# Side-chain changes in a minibinder against D,D-heptose 1,7-bisphosphate phosphatase

The site addressed here, on D,D-heptose 1,7-bisphosphate phosphatase from Clostridiaceae, poses a problem of mixed chemistry. Basic and acidic side chains lie among aromatic rings, exposed backbone and aliphatic patches, largely on loops. A binder must cover nonpolar surface while giving partners to the polar groups it shields from water.

Target sequence: MTKRAVFLDRDGTLIVDHGYIHKPSQVELLPGVIEALIKLKTFGFELIIISNQSGIGRGFFTKKEVDHVNQHLYNLLISHKIKLTGIYYCPHHPDDKCTCRKPEPGLLLQALSEHKIDAKKSYFVGDKLTDVQAAIAAGVQPVLLSRDNVSTHTIPIIIVDSLLKFTKVIKQEDF

The starting design has 64 residues and presents two helices and their connecting loop to the target.

Starting sequence: NERRRKMKRFYEQLEFIFEQFRRQLRRVERLKESGKHSDKMIRAMADEVFEEFLALLKFAIKQQ

Predicted complex (target, then binder):
């Protein structure tokens, strides 16, 4: 059976975006995230975080601090019986013009390969258009989280106001 | 008729991009008002919002 994933941005998708998060004490789960992640695991999805952490390249905090924050988030989710398949992040300054900073698809492509995941059966959920662009470039279905003023648009993407709402939109029969 | 429909879709796409840009600026404003970040951090946040917006506009124009 081919694997499928829900790729997830961290800040603004799983946790409150307090800006340049670098301490475990700054991790605050968004409402409904635990219930949503449990449902996604029940649907048979691998759960993988893909984030940009430009604060490292900018010198605002270190890779060690980001790893500590991510370990805390990982442990918090484990305490709710949710095991993440992977955590990926780009540490670069935007001026570095790397291939891993979203909207570049590099981290998505790496995760798809390492975990043998079918991109066409997978989703990337994020709160920025750069997440949508990275998903499209990697052949993954984009999902935009937006609570505000969703207007008519020509881009054929899923737009929902929460991760929990996303779980209600997708069909279980695909697994 | 086809040109008119294509132009309408383009303006709708631009409106969507502007909506997301305003949303991200409001996020930066809230973070600035929190008082928890240095001026250098706030400037970096704003710079990223503007660079992402400009990239999206360029992409949308090329698709036309």
């Amino acid at each position: 059976m081919t694997k499928r994933a829900v790729f997830l941005d961290r800040d603004g998708t799983l946790i409150v975006d307090h800006g340049y998060i670098h301490k475990p004490s700054q991790v605050e789960l968004l409402p409904g995230v635990i219930e949503a992640l449990i449902k996604l695991k029940t649907f048979g999805f691998e759960l993988i975080i893909i984030s940009n952490q430009s604060g490292i390249g900018r010198g605002f905090f270190t890779k060690k601090e980001v790893d500590h924050v991510n370990q805390h988030l990982y442990n918090l989710l484990i305490s709710h019986k949710i095991k993440l398949t992977g955590i990926y992040y780009c540490p670069h300054h935007p001026d570095d013009k790397c291939t891993c900073r979203k909207p570049e698809p590099g981290l998505l492509l790496q995760a798809l390969s390492e975990h043998k995941i079918d991109a066409k059966k997978s989703y990337f959920v994020g709160d920025k258009l750069t997440d949508v662009q990275a998903a499209i470039a990697a052949g993954v279905q984009p999902v935009l989280l937006s609570r505000d003023n969703v207007s008519t648009h020509t881009i054929p993407i899923i737009i929902v106001d929460s991760l929990l709402k996303f779980t209600k939109v997708i069909k279980q029969e695909d697994f | 008729n086809e040109r008119r429909r294509k132009m309408k879709r383009f303006y709708e796409q631009l409106e969507f991009i502007f909506e997301q840009f305003r949303r991200q600026l409001r996020r930066v404003e809230r973070l600035k008002e929190s008082g928890k970040h240095s001026d250098k951090m706030i400037r970096a946040m704003a710079d990223e919002v503007f660079e992402e917006f400009l990239a999206l506009l360029k992409f949308a124009i090329k698709q036309q």

All structures and outcomes are computed, and none has been checked by experiment. Each trial alters the baseline, the best design up to that point.

## Trial 1. F16Y/E19Y/M45Q

Predicted binding deteriorates sharply after F16Y/E19Y/M45Q. In the binder's first helix, Tyr16 remains on the target's hydrophobic patch around Leu129, while Tyr19 trades a hydrogen bond to target Ser151 for one to Asp148. In the second helix, Gln45 touches target Tyr20 but not Gly19, where methionine covers both. Added polarity at these packing positions may be costly, although the changes cannot be separated. The baseline is unchanged.

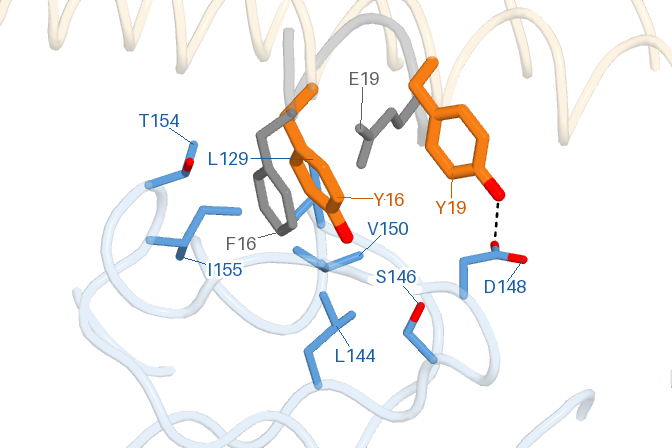
F16Y and E19Y near target Leu129, Leu144, Asp148 and Ile155, with old side chains gray, new ones orange and target residues blue. The close-ups each come from a single predicted structure, whose polar contacts are dashed; some don't hold up in repeat predictions, and the text doesn't count them.

## Trial 2. R9K/Q13I/A44V

Versus the baseline, R9K/Q13I/A44V is predicted to bind about equally well. Lys9 gives up the arginine's contact with target Thr154, and Ile13, like glutamine, only grazes target Ile155. In the second helix, Val44 rests on target Arg58 and Phe60 as alanine does, so a small branched side chain appears to fit. The changes are not kept.

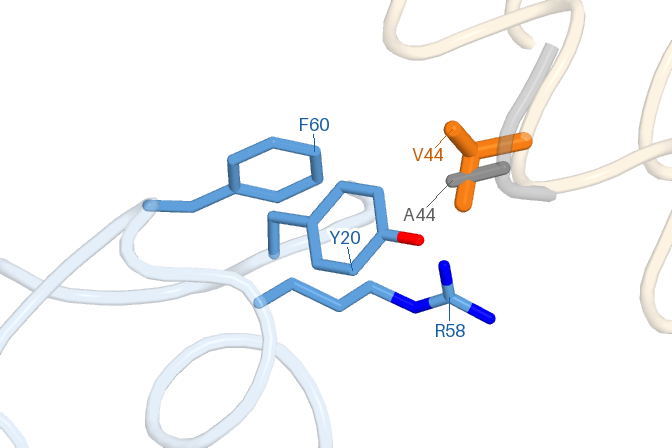
A44V beside target Tyr20, Arg58 and Phe60.

## Trial 3. M41S/A44L/E52M

M41S/A44L/E52M is expected to leave the binder holding the target far less tightly. No reliable bound arrangement emerges, so only the old contacts offer clues. Serine shortens a side chain that covers target Tyr20 and Phe60, leucine adds bulk against target Arg58 and Phe60, and methionine cannot replace the salt bridge from binder Glu52 to target Arg101. The variant is set aside.

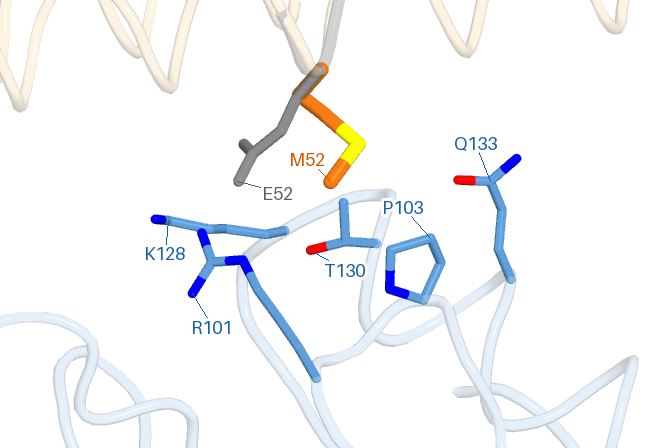
E52M, overlaid on the earlier design's pose, near target Arg101, Lys128 and Thr130.

## Trial 4. L31F/E48R/L56F

Modelled binding deteriorates after L31F/E48R/L56F. Binder Glu48 forms salt bridges with target Arg58 and Arg101 and a hydrogen bond to Ser54; arginine forfeits these, and binder Glu52 also loses target Arg101. Phe31 spreads across target Asp17, His18 and Gly19, while Phe56 keeps the leucine's partners. A positive charge facing the target's arginines is the likeliest cause, and the baseline stands.

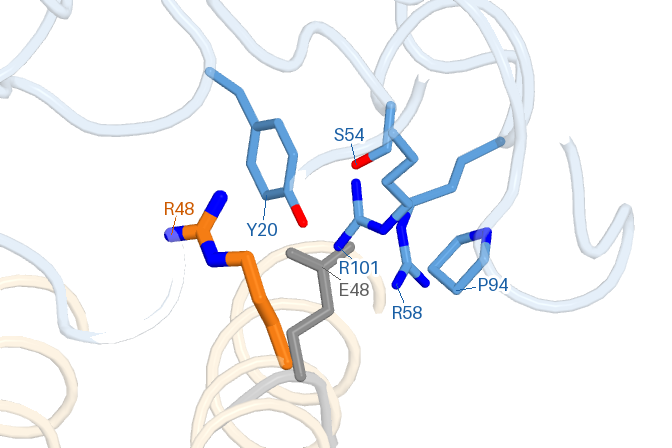
E48R among target Ser54, Arg58 and Arg101.

## Trial 5. R23A/R27N/K40L

Against the baseline, R23A/R27N/K40L is computed to bind about as well. Ala23 drops a hydrogen bond to the backbone of target Asp127. Asn27 replaces a salt bridge to target Asp17 with a hydrogen bond and removes a positive charge near target Lys128, effects that may offset each other. Leu40 lies on target Phe60, as lysine does. Nothing is carried forward.

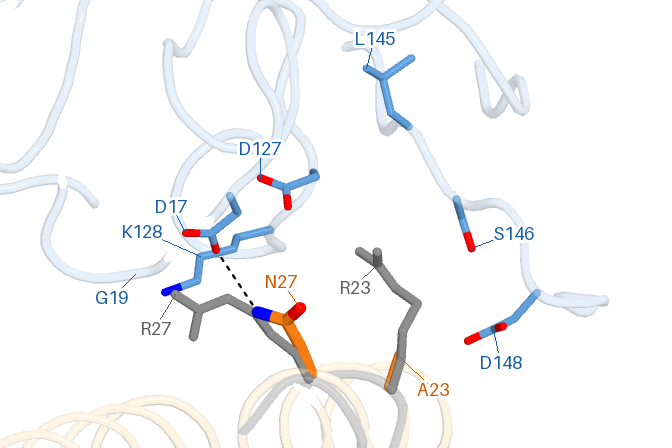
R23A and R27N near target Asp17, Asp127, Lys128 and Asp148.

## Trial 6. F16H/L56E/F59T

F16H/L56E/F59T is expected to leave binding about as tight as before. His16 covers less of the hydrophobic patch, touching target Leu129 and Val150. Glu56 keeps target Leu129 but not Gln133, and Thr59 has no lasting partner. A new salt bridge from binder Arg23 to target Asp127 may compensate for the thinner packing. The baseline is retained.

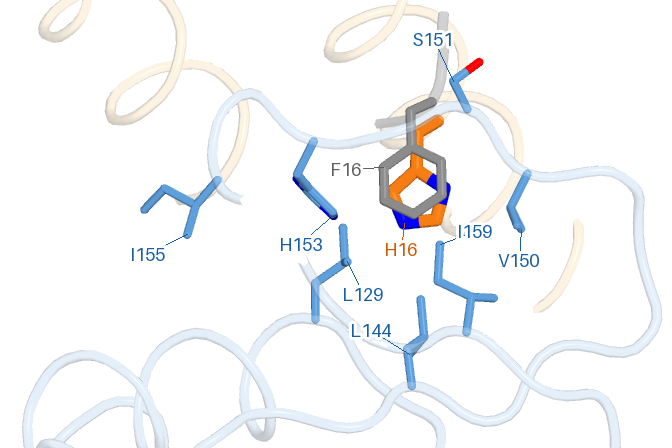
F16H beside target Leu129, Leu144, Val150 and Ile155.

## Trial 7. I17V/H37E/E52T

Computed binding deteriorates greatly after I17V/H37E/E52T. In the binder's loop, His37 hydrogen-bonds to the backbone of target His18 and Gly19, which glutamate merely brushes. Thr52 keeps target Thr130 but loses the Arg101 salt bridge. Binder position 17 remains marginal to the interface, so the lost polar contacts are the more plausible explanation. The changes are dropped.

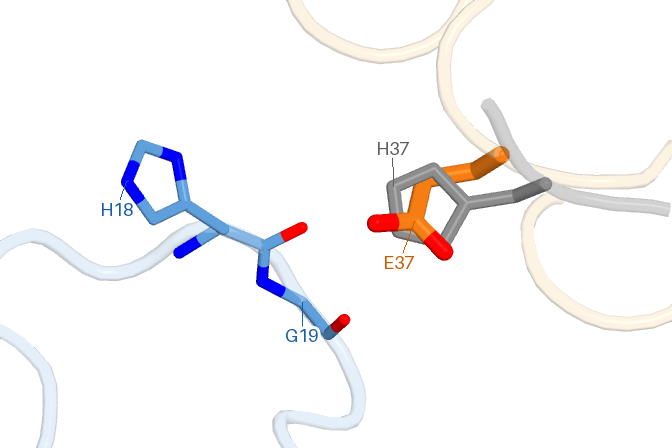
H37E next to target His18 and Gly19.

## Trial 8. R27K/M45F/E52A

Versus the baseline, R27K/M45F/E52A is predicted to bind worse. Lys27 moves its salt bridge from target Asp17 to Asp127 and remains near the like charge of Lys128. Phe45 covers target Gly19 and Tyr20, as methionine does. Ala52 leaves target Arg101 without a replacement partner, which may contribute to the decline. The baseline stays.

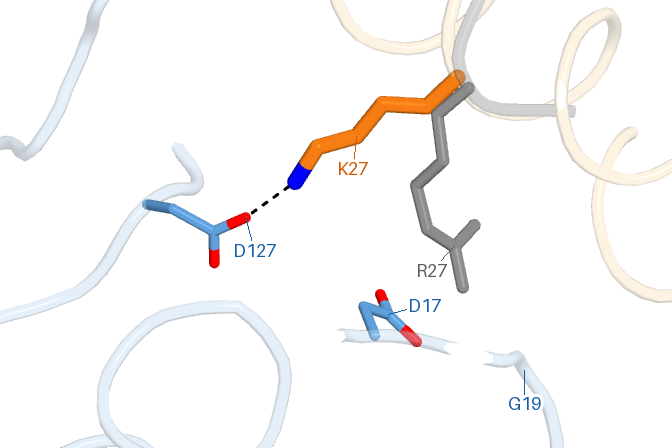
R27K near target Asp17, Gly19 and Asp127.

## Trial 9. K40R/A44L/E52L

K40R/A44L/E52L is expected to leave the binder attached far less tightly. The complex has no dependable predicted arrangement. Arginine preserves the charge at binder position 40, beside target Phe60. As in trial 3, however, leucine at position 44 accompanies removal of the acid at 52, suggesting crowding near target Arg58, a cost from unpairing Arg101, or both. The variant is discarded.

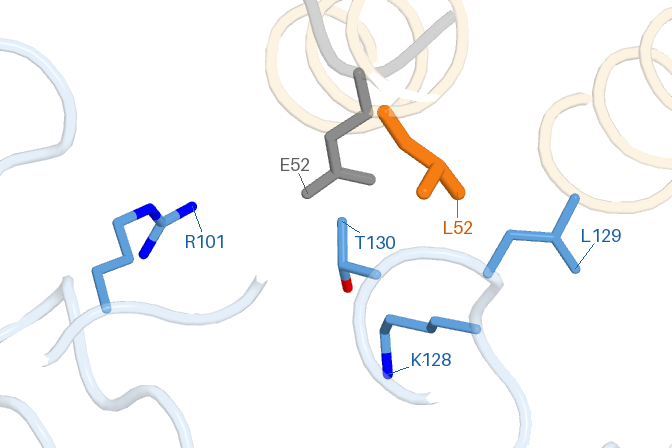
E52L near target Arg101, Lys128, Leu129 and Thr130.

## Trial 10. R23M/K40E/E52S

Predicted binding remains comparable after R23M/K40E/E52S. Met23 lies against target Asp148 instead of bonding to the Asp127 backbone, and Glu40 still contacts target Phe60 despite the reversed charge. Ser52 loses target Arg101, but binder Glu51 takes over the salt bridge. This suggests that pairing the arginine matters more than which residue supplies the acid. The baseline is unchanged.

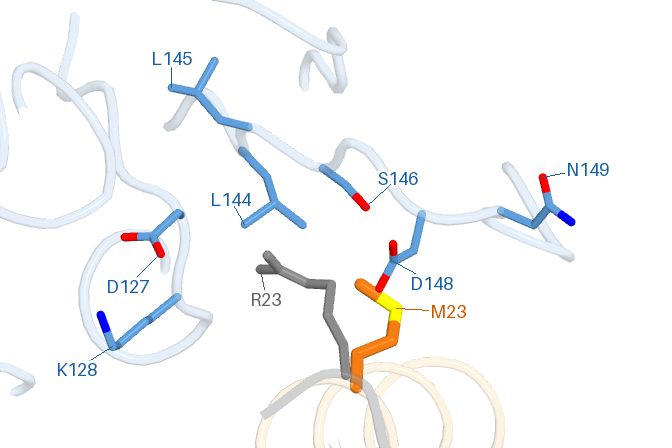
R23M near target Asp127, Ser146 and Asp148.

## Trial 11. F16T/E19H/E52L

Relative to the baseline, F16T/E19H/E52L is modelled to bind worse. Thr16 retains only Leu129 of the target's hydrophobic patch, and His19 contacts target Asp148 in place of bonding to Ser151. Leu52 touches target Thr130 but cannot pair with Arg101. Because a bound arrangement survives here, E52L alone seems insufficient to explain trial 9, which points toward A44L. None of the changes is kept.

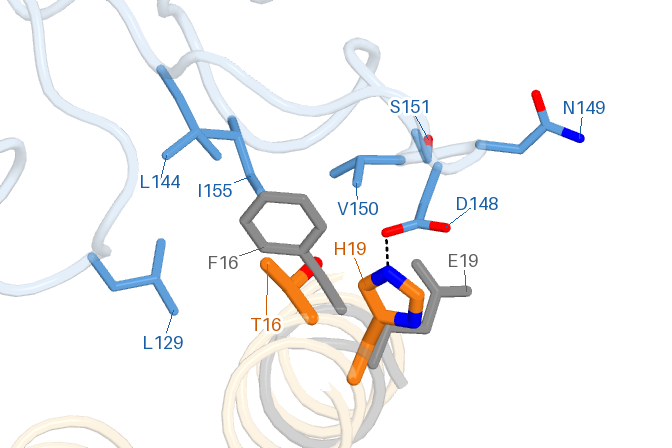
F16T and E19H near target Leu129, Asp148, Ser151 and Ile155.

## Trial 12. Q20R/L31G/E52D

Q20R/L31G/E52D is expected to leave binding much weaker. The binder shifts, and its Phe16 loses target Leu129 and Ile159. Arg20 bonds to the backbone of target Asp127, while Gly31 gives up target His18 and may destabilize the first helix. Asp52 bonds to the backbone of target Leu129 instead of pairing with Arg101, perhaps because it is too short. The baseline stands.

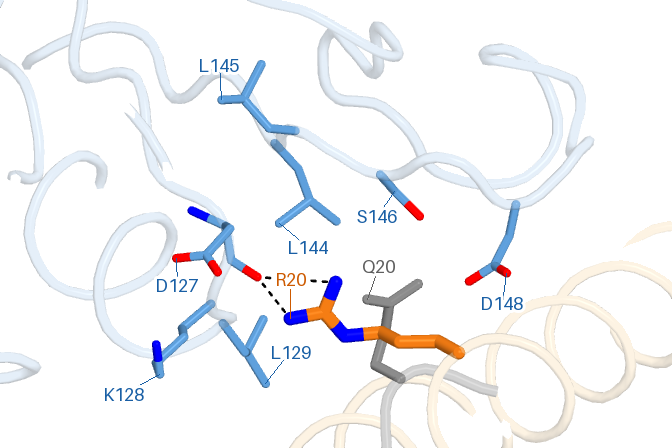
Q20R near target Asp127, Lys128, Leu129 and Ser146.

## Trial 13. R27H/E51T/F59V

Predicted binding improves after R27H/E51T/F59V. His27 rests against target Asp17 and hydrogen-bonds to its backbone, without the arginine's full charge near target Lys128. In the second helix, Thr51 meets target Pro94 where glutamate has no lasting contact, and Val59 settles on target Gln133, which phenylalanine only grazes. Closer fit and reduced repulsion may both contribute. All three changes enter the baseline.

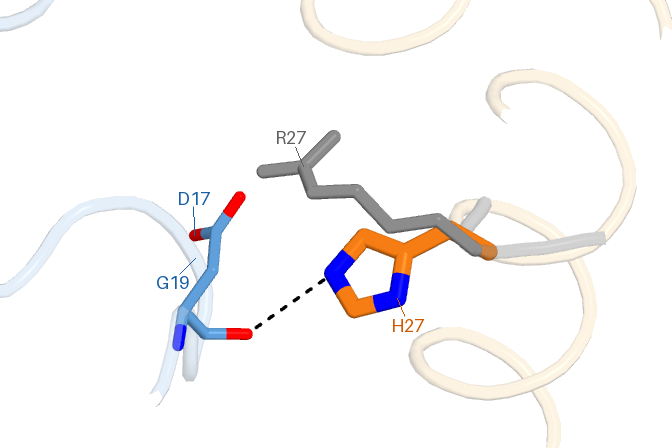
R27H beside target Asp17 and Gly19.

## Trial 14. A44G/E48D/T51H

Versus the new baseline, A44G/E48D/T51H is predicted to bind better. The binder backbone at Gly44 and Met45 now hydrogen-bonds to target Tyr20. Asp48 also bonds to Tyr20 while keeping the glutamate's links to target Ser54, Arg58 and Arg101. His51 retains target Pro94 and adds a hydrogen bond to Asp95. Shorter side chains at 44 and 48 plausibly let the helix approach more closely, though no change is tested alone. All three are carried forward.

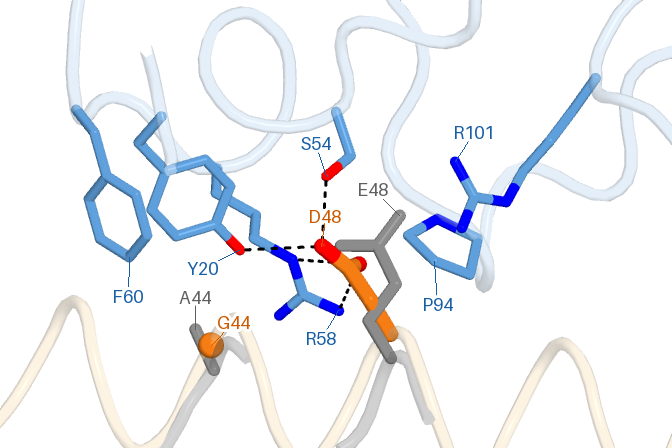
E48D and A44G among target Tyr20, Ser54, Arg58 and Arg101.

## Trial 15. F16V/Q20R/D47N

F16V/Q20R/D47N is expected to leave binding about as tight as the baseline's. Val16 keeps only target Leu129, but Arg20 adds hydrogen bonds to target Ser146 and the Asp127 backbone, possibly compensating. Asn47 exchanges a salt bridge with target Arg58 for a hydrogen bond. Q20R is thus tolerated in this setting, despite its presence in trial 12. The changes are not adopted.

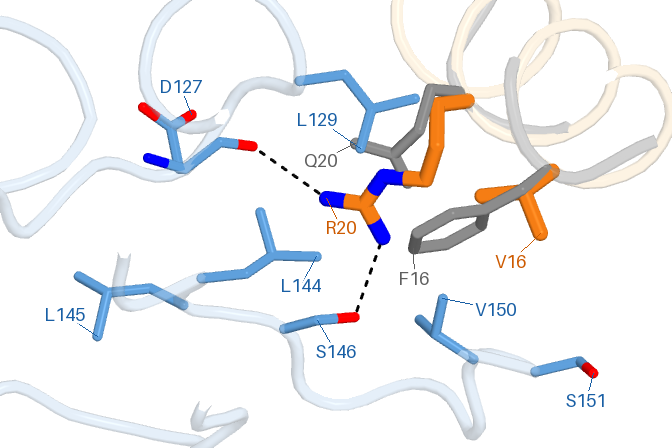
F16V and Q20R near target Asp127, Leu129, Leu144 and Ser146.

## Trial 16. D48E/V59H/Q63Y

Modelled binding deteriorates after D48E/V59H/Q63Y. Glu48 keeps its links to target Ser54, Arg58 and Arg101 but loses the hydrogen bond to Tyr20. His59 gains a hydrogen bond to target Gln133, Tyr63 finds no lasting partner, and binder Ala55 leaves target Pro103. The larger side chains may seat the second helix less well. The baseline is retained.

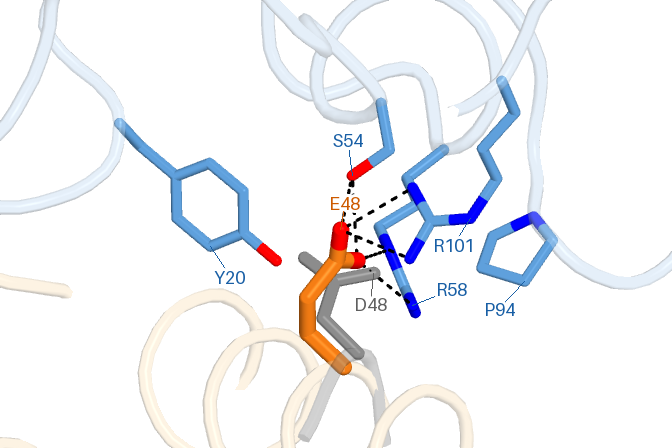
D48E among target Tyr20, Ser54, Arg58 and Arg101.

## Trial 17. E12K/F16L/D47E

Against the baseline, E12K/F16L/D47E is computed to bind about equally well. Lys12 largely withdraws from target Thr154, and Leu16 keeps target Leu129 and Ile155 while losing Leu144 and Val150. Glu47 preserves the salt bridge to target Arg58. These positions appear to allow some variation in size or charge. The baseline stays.

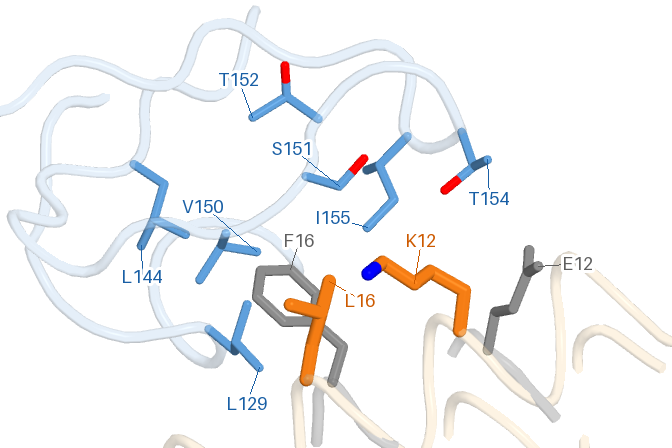
F16L and E12K near target Leu129, Thr154 and Ile155.

## Trial 18. R23M/H37D/D48Y

R23M/H37D/D48Y is expected to leave the binder holding the target far less tightly. No trustworthy bound arrangement is obtained. Met23 cannot form the baseline's salt bridge to target Asp148, although this change is tolerated in trial 10. Likelier causes are Asp37, which replaces the histidine bonded to the backbone of target His18 and Gly19, and Tyr48, a bulky neutral ring where an acid pairs with target Arg58 and Arg101. The variant is set aside.

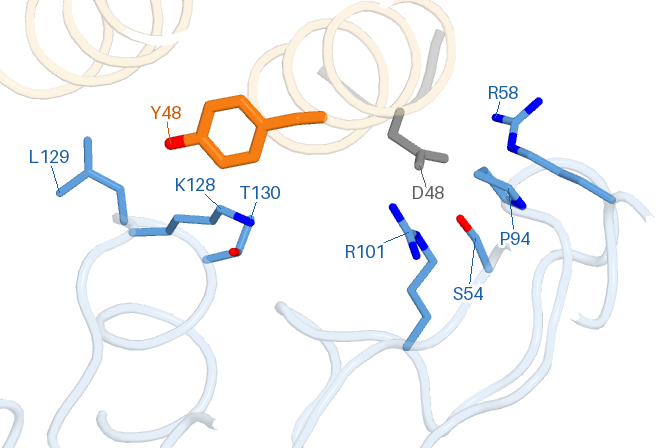
D48Y, overlaid on the earlier design's pose, near target Ser54, Arg58 and Arg101.

## Trial 19. D47Q/D48E/V59S

Predicted binding deteriorates after D47Q/D48E/V59S. Gln47 and Ser59 form hydrogen bonds to target Arg58 and Gln133, replacing a salt bridge and a packing contact, respectively. Binder His51 loses its bond to target Asp95. Glu48 keeps all the aspartate's polar partners, including target Tyr20, so loss of that bond cannot explain both D48E variants. Both also replace Val59, leaving the cause unresolved. The baseline is unchanged.

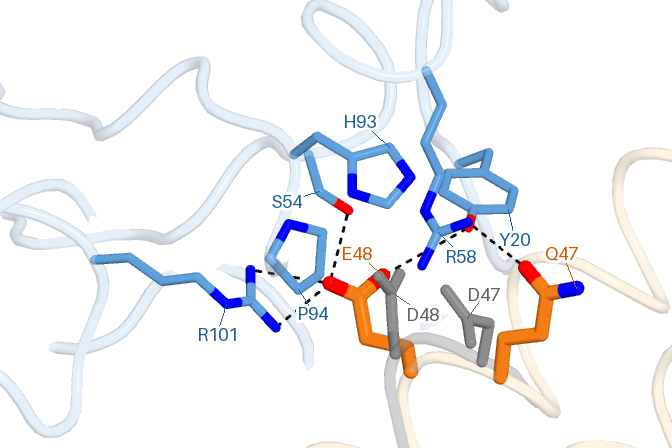
D48E and D47Q near target Tyr20, Ser54, Arg58 and Arg101.

## The final design and what the target favors

The best design is that of trial 14. It differs from the start by R27H/A44G/E48D/E51H/F59V and is predicted to bind far better, with a confidently modelled interface.

Final sequence: NERRRKMKRFYEQLEFIFEQFRRQLRHVERLKESGKHSDKMIRGMADDVFHEFLALLKVAIKQQ

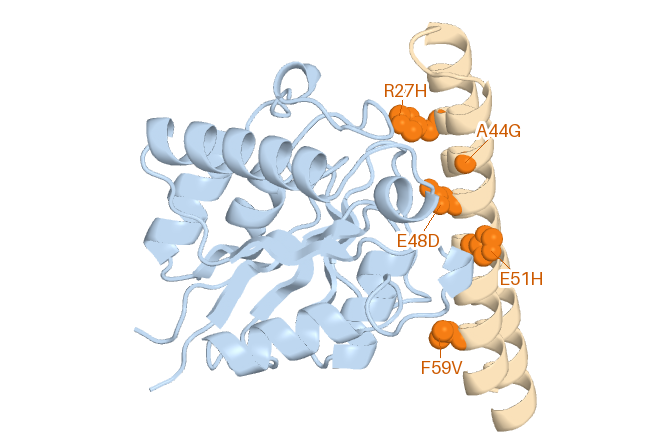
The whole final complex, with the target pale blue, the binder pale orange and side chains that differ from the start as orange spheres.

The predictions favor a second helix that presents acids to the target's arginines. Binder position 48 appears central, with aspartate engaging target Tyr20, Ser54, Arg58 and Arg101. Binder Glu52 also pairs with Arg101, and its replacement is tolerated only when a neighboring acid takes over. Position 44 favors a small residue, with glycine allowing a backbone bond to target Tyr20. Binder Met41 and Met45 cover that same ring, His51 engages target Pro94 and Asp95, and Val59 provides compact packing on target Gln133.

Elsewhere, the predictions favor histidines at binder positions 27 and 37 to bond with the backbone of target Asp17 to Gly19, with binder Leu31 against target His18. Binder Phe16 covers the patch around target Leu129, although several smaller residues are tolerated there. Positions 23, 40 and 47 also accept varied side chains.

The choices to avoid, each inferred from combined changes, are arginine or tyrosine at binder position 48, leucine at 44, an acid at 37, and removal of Glu52 without another partner for target Arg101.